Client: How can a binder cover a patch of nonpolar side chains while accommodating the lysines, arginine and aspartate around it? That is the problem at this site on thiamine-phosphate synthase from Pseudomonadota.

The target sequence is: MMSRMIAGVYGILPANLDENVLLSKAEDALKGGLKILQFRDKKSGYKRALKRALVLRELTQRYDATFIINDSVQLAQASDADGVHLGRDDVADLSNIRSEIGEEMLIGITCRADAVFAKLALQSGADYVSFGAVFGSRTKPEVPVLGLPRLNKARQMFPDANICAIGGITIDNIAAVKHAGATSAAVIGGLFEAEDIEHRTVELIERWNKA

The starting 73-residue minibinder is: RKKTEEEKREDMEMFERMIESARETFESQLRNILKAAKKGKSPKQVEELLNIAREWINTDLSVALSYYKETTQ

Co-folded model of the target and the binder:
Amino acid sequence: MMSRMIAGVYGILPANLDENVLLSKAEDALKGGLKILQFRDKKSGYKRALKRALVLRELTQRYDATFIINDSVQLAQASDADGVHLGRDDVADLSNIRSEIGEEMLIGITCRADAVFAKLALQSGADYVSFGAVFGSRTKPEVPVLGLPRLNKARQMFPDANICAIGGITIDNIAAVKHAGATSAAVIGGLFEAEDIEHRTVELIERWNKA
Amino acid sequence: RKKTEEEKREDMEMFERMIESARETFESQLRNILKAAKKGKSPKQVEELLNIAREWINTDLSVALSYYKETTQ
Repeated sequence: MMSRMIAGVYGILPANLDENVLLSKAEDALKGGLKILQFRDKKSGYKRALKRALVLRELTQRYDATFIINDSVQLAQASDADGVHLGRDDVADLSNIRSEIGEEMLIGITCRADAVFAKLALQSGADYVSFGAVFGSRTKPEVPVLGLPRLNKARQMFPDANICAIGGITIDNIAAVKHAGATSAAVIGGLFEAEDIEHRTVELIERWNKA
Repeated sequence: RKKTEEEKREDMEMFERMIESARETFESQLRNILKAAKKGKSPKQVEELLNIAREWINTDLSVALSYYKETTQ
């Protein structure tokens, strides 16, 4: 199972970007060596989201990177994505979703801080689970924090699982995330808000690999 | 250095958030376990889920206790 896994630095594109900005940020990260890219589109209609997904799919193929669609099984299928990342409400349907999309498409599930849910998601066929928010947010200080100890506990409980850590991950703390036992680290602002995204991607990968 | 009253208040607020987060997560996990049982999971499968919930809350409480000790010492 590890051979089909999400591993390393996992880039999640910010939502609601203009198309030119979206593609520029995506390509800069891919030039820096990013191997996992997720597309989210919270406001566009299906037709526009599909156009963007198709361009990103071609781009990620050019750089030999894994392309993940957020939320929409339909969009993931129509864009020939490598995987789909789903929320808590989708676990009840995972058997049906797997039957619909086949065995090759990766399924990731957001578990936040719920280890029982993570177990159920893995049993139902999820290829990876995400735990977060690992670190606190200055803009949302009241949001519950998972913390490195619980991330490590998740690794202990699920030693063979693909565990994606998310929330507040930066070049300064990504090494600690790997040391705690995550198999991948999802970054949004810590990557895509950088002035030089290509270089920041190199830095994140170096910090992850060195840990 | 002695903590200010604001720093003490912030430390207590953080401890409170840790305890509340632990409570909310544990409740959610118990609901998921009950749902799994209603869907016909075996006694062994339910036991495994209950053990996961127990180990998770124990980790939460240990982290909260460590925080409390550090911020009051």

Consultant: Burying nonpolar surface is generally favorable, but polar groups that lose their water need new partners. This binder meets the site with two helices. All structures and binding effects here are computed, and only experiments could confirm them. Each variant is compared with the template, meaning the best design so far.

Client: What does Leu49Met do in helix 2?

Consultant: It ranks lower. Leucine rests against target Lys119 and Leu120, while methionine keeps Leu120 and trades Lys119 for Val116. The more flexible chain may fit this surface less snugly.

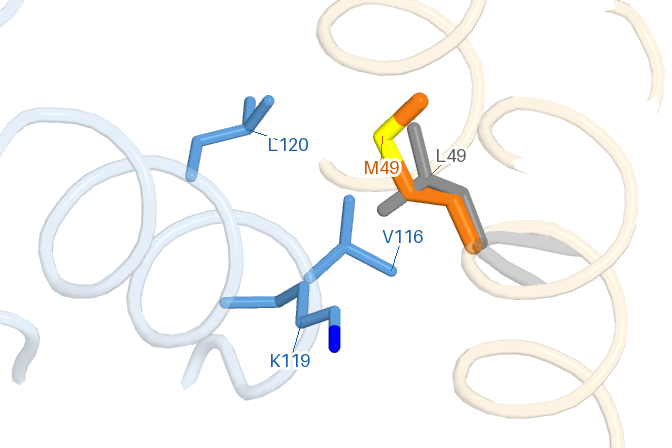
Leu49Met near target Val116, Lys119 and Leu120, with the old side chain gray, the new one orange and target residues blue. Dashes in these pictures mark polar contacts in a single prediction; the text goes by what most predictions agree on, which may be fewer bonds.

Client: And Gln29Trp, in helix 1?

Consultant: That variant is far less likely to bind, by the model. Glutamine lies against target Asp114 and Val116 and hydrogen-bonds to the backbone of Ala115 and Val116. With tryptophan, the binder cannot be placed reliably, probably because the bulky ring cannot reproduce those bonds.

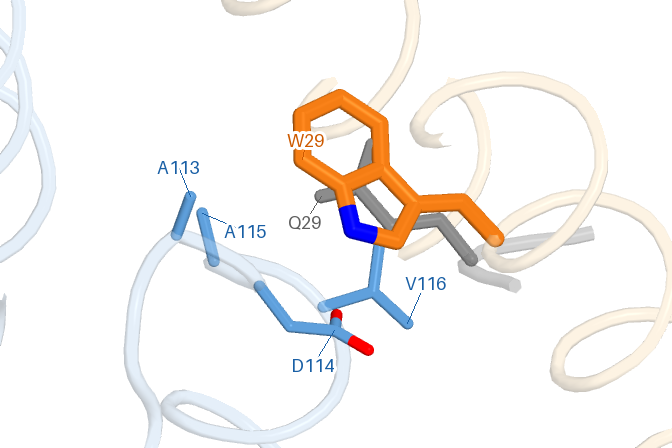
Gln29Trp with target Ala113, Asp114, Ala115 and Val116.

Client: What about reversing a charge on helix 2 with Glu48Arg?

Consultant: The ranking hardly moves, so glutamate stays. Its salt bridge to target Lys119 gives way to two neighboring positive charges, but arginine also hydrogen-bonds to the backbone of target Met157, which may compensate.

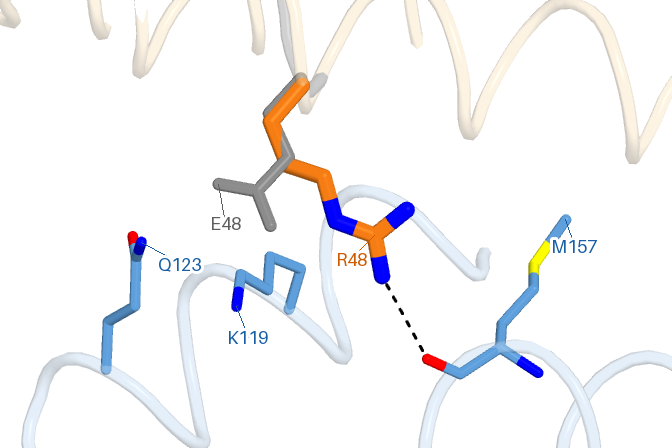
Glu48Arg with target Lys119, Gln123 and Met157.

Client: How does Leu49Phe fare?

Consultant: It is inferior by the score. The ring retains leucine's contacts with target Lys119 and Leu120 and also reaches Gln123, so lost contacts don't explain it. Together with methionine, this suggests that leucine's shape matters more than added reach.

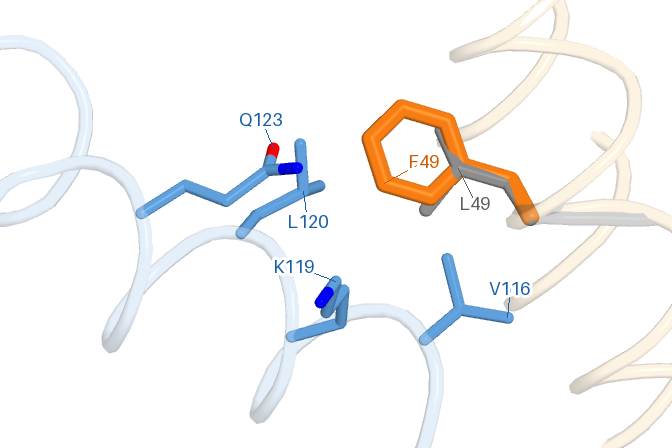
Leu49Phe with target Val116, Lys119, Leu120 and Gln123.

Client: What happens with Ile33Thr in helix 1?

Consultant: This swap is predicted to stabilize the complex and enters the template. Isoleucine presses on target Val116, which threonine only grazes. Elsewhere, binder Ser21 and Thr25 gain hydrogen bonds to target Arg150, and Thr25 meets target Ala113. Binder Ser21 and Thr59 lose their packing against target Pro144 and Arg150, respectively. The smaller side chain may let the helix settle differently.

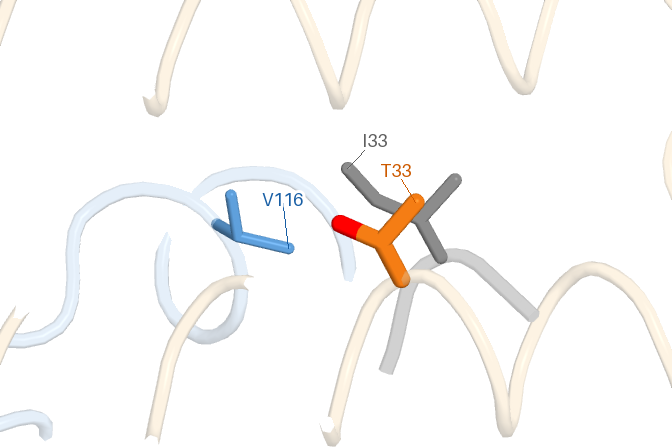
Ile33Thr beside target Val116.

Client: And Thr59His, in helix 2?

Consultant: It ranks higher and joins Thr33 in the template. Threonine touches only target Lys153, whereas histidine spans Lys153 and Pro149, and that broader coverage plausibly helps. Binder Met18 also gains contact with target Leu146, although binder Lys39 loses a salt bridge to target Asp93.

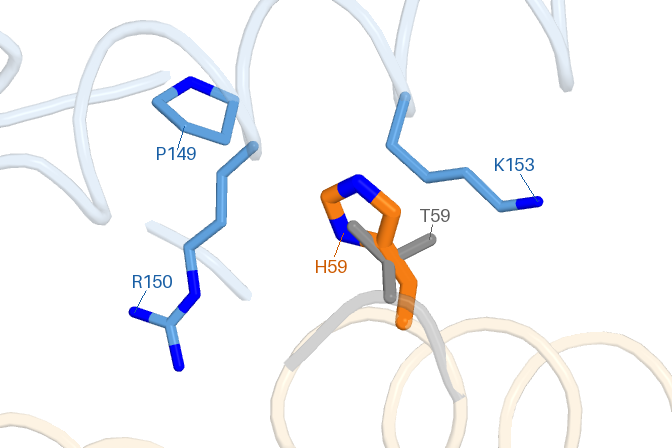
Thr59His with target Pro149, Arg150 and Lys153.

Client: What does Ala22Glu do in helix 1?

Consultant: It is predicted to destabilize the complex. Like alanine, glutamate only brushes target Arg150, so the added charge earns no salt bridge. A backbone hydrogen bond between binder Ser21 and that arginine also disappears, though that alone may not explain the result.

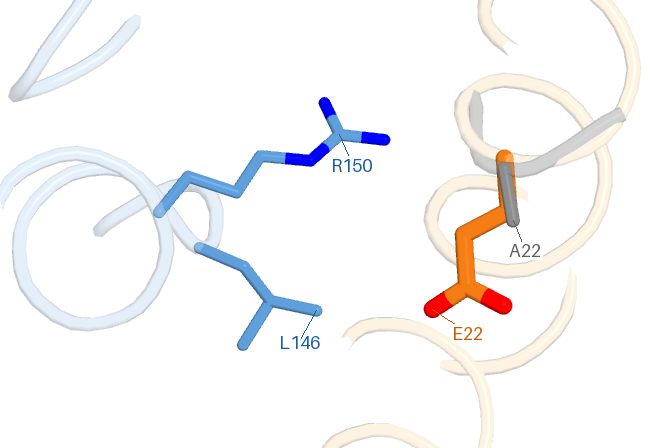
Ala22Glu with target Leu146 and Arg150.

Client: Farther along that helix, what about Ala36Val?

Consultant: The two are about level by the score, and alanine stays. Either side chain sits against target Leu120. Binder Gln29 regains a hydrogen bond to the backbone of target Val116, without evident benefit.

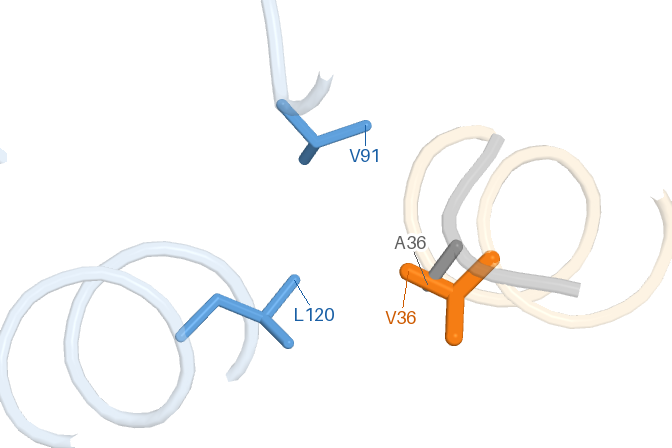
Ala36Val with target Val91 and Leu120.

Client: How does Trp56Arg in helix 2 compare?

Consultant: It ranks far lower. Tryptophan nestles among target Ala113, Ala115, Phe131, Arg150, Lys153, Ala154 and Met157, and hydrogen-bonds to the Ala113 backbone. The arginine variant has no dependable bound arrangement. Presumably it fills this pocket poorly while bringing positive charge beside two basic residues.

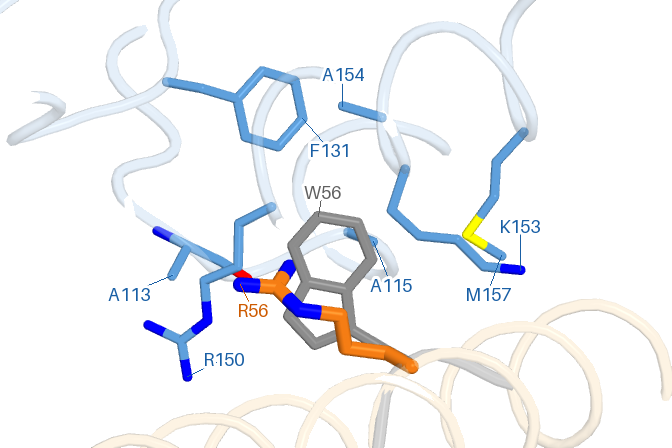
Trp56Arg laid onto the template's pose, with target residues including Ala113, Phe131, Arg150 and Met157.

Client: And next door, Glu55Trp?

Consultant: The model makes it much less likely to bind. Glutamate pairs with the charge of target Lys153 and touches Met157; tryptophan touches both but forfeits the salt bridge. Binder Trp56 also loses target Phe131, binder Met18 loses target Leu146, and the backbone bond between binder Ser21 and target Arg150 goes. The bulk seems to disturb the wider fit.

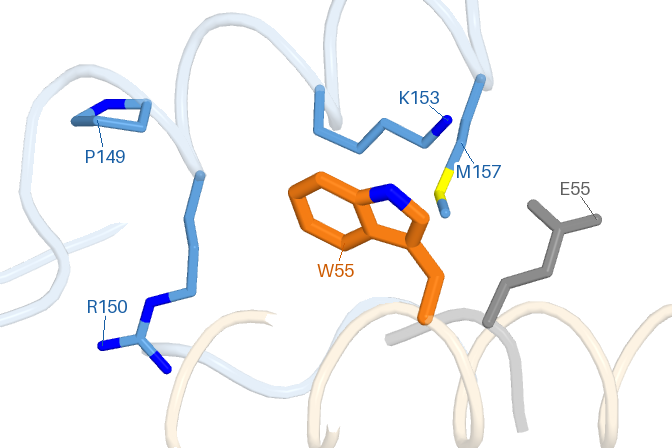
Glu55Trp with target Pro149, Arg150, Lys153 and Met157.

Client: What if Glu13Gln removes a charge early in helix 1?

Consultant: Predicted stability is essentially unchanged, and the template stands. Glutamate scarcely reaches target Lys140, and glutamine makes no lasting contact, so little seems to depend on this position.

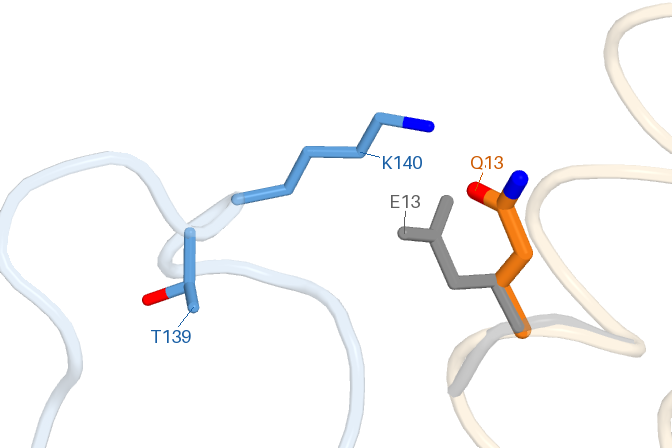
Glu13Gln with target Thr139 and Lys140.

Client: Back on helix 2, what about His59Asn?

Consultant: It ranks about the same, so histidine remains. Asparagine keeps the contact with target Lys153 and replaces packing against Pro149 with a hydrogen bond to its backbone. Both residues engage that proline, which threonine does not, and either way of doing so may suffice.

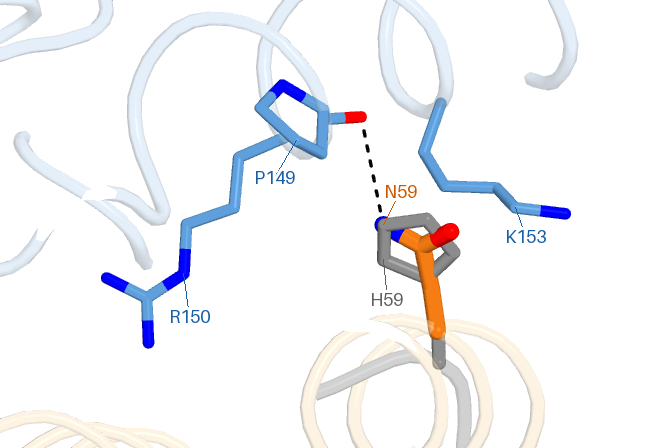
His59Asn with target Pro149, Arg150 and Lys153.

Client: What comes of lengthening the neighboring acid with Asp60Glu?

Consultant: It is neither superior nor inferior by the score, and aspartate stays. Glutamate preserves the salt bridge to target Arg150 and adds packing against it. Other contacts shift, with binder Met14 reaching target Pro144 and the backbone bond between binder Ser21 and Arg150 lost, to no clear net effect.

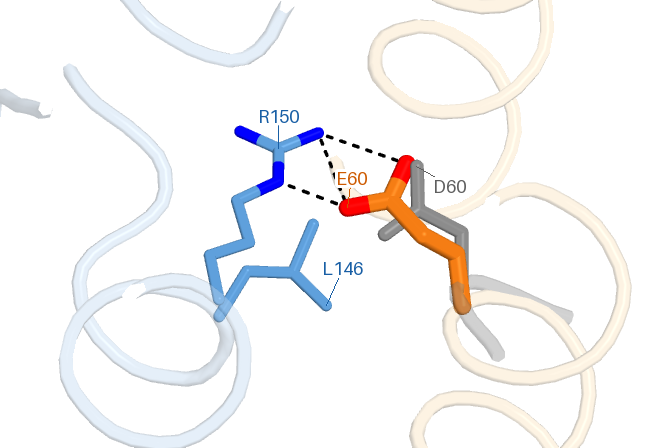
Asp60Glu with target Leu146 and Arg150.

Client: And Asp60Ala?

Consultant: That is predicted to destabilize the complex severely. Alanine cannot form the salt bridge to target Arg150, and no trustworthy placement of the binder emerges. Since either acid serves, negative charge appears to matter more here than length.

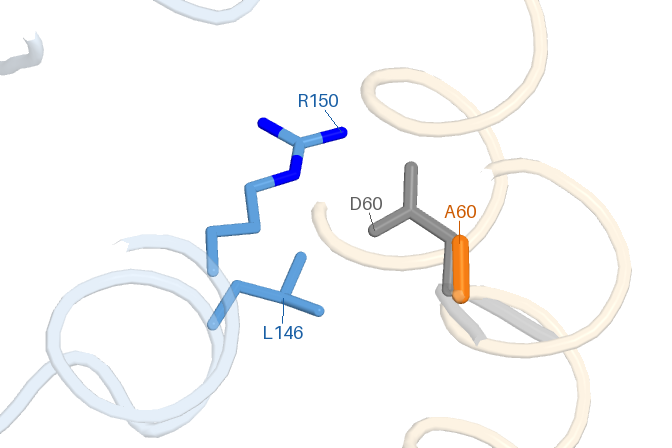
Asp60Ala laid onto the template's pose, with target Leu146 and Arg150.

Client: What does Ser21Asp do in helix 1?

Consultant: It is about as likely to bind, by the model, so serine is kept. Serine's hydrogen bonds with target Arg150 are exchanged for a salt bridge to it and contact with Leu146. With binder Asp60 already pairing with that arginine, a second acid may add little.

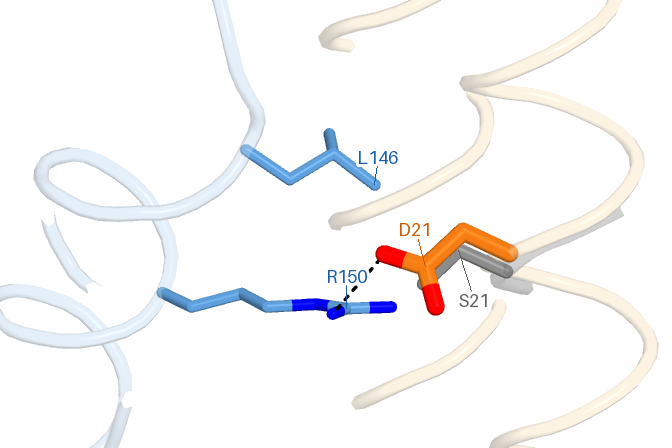
Ser21Asp with target Leu146 and Arg150.

Client: Which design comes out best overall?

Consultant: The one carrying Ile33Thr/Thr59His, which ranks far higher than the start and has a confidently predicted interface.

Its sequence is: RKKTEEEKREDMEMFERMIESARETFESQLRNTLKAAKKGKSPKQVEELLNIAREWINHDLSVALSYYKETTQ

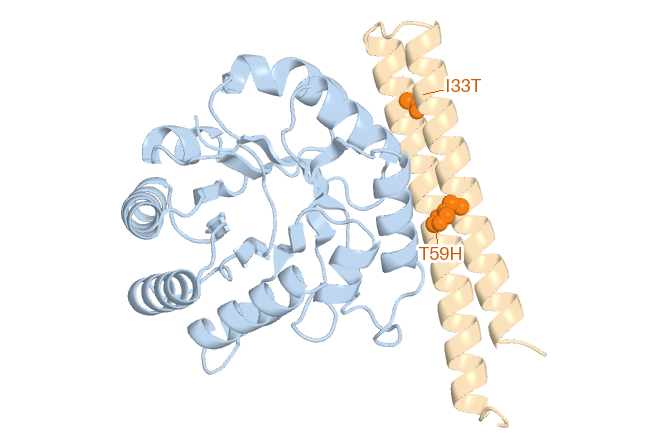
The final complex, with the target pale blue, the binder pale orange and the Ile33Thr/Thr59His side chains as orange spheres.

Client: So what does this target want from a binder?

Consultant: The predictions favor three anchors: tryptophan at binder position 56 in the pocket by target Phe131, glutamine at 29 bonding to the target backbone around Ala115, and an acid at 60 paired with target Arg150. Around them, they favor glutamate over tryptophan at 55, facing target Lys153, and leucine at 49 against target Leu120. Threonine is preferred to isoleucine at 33, and histidine or asparagine at 59 can reach target Pro149. Binder positions 13, 21, 36 and 48 tolerate the swaps described.

The predictions argue against bulky rings at 29 or 55, arginine at 56, alanine at 60, methionine or phenylalanine at 49, and an unpaired acid at 22.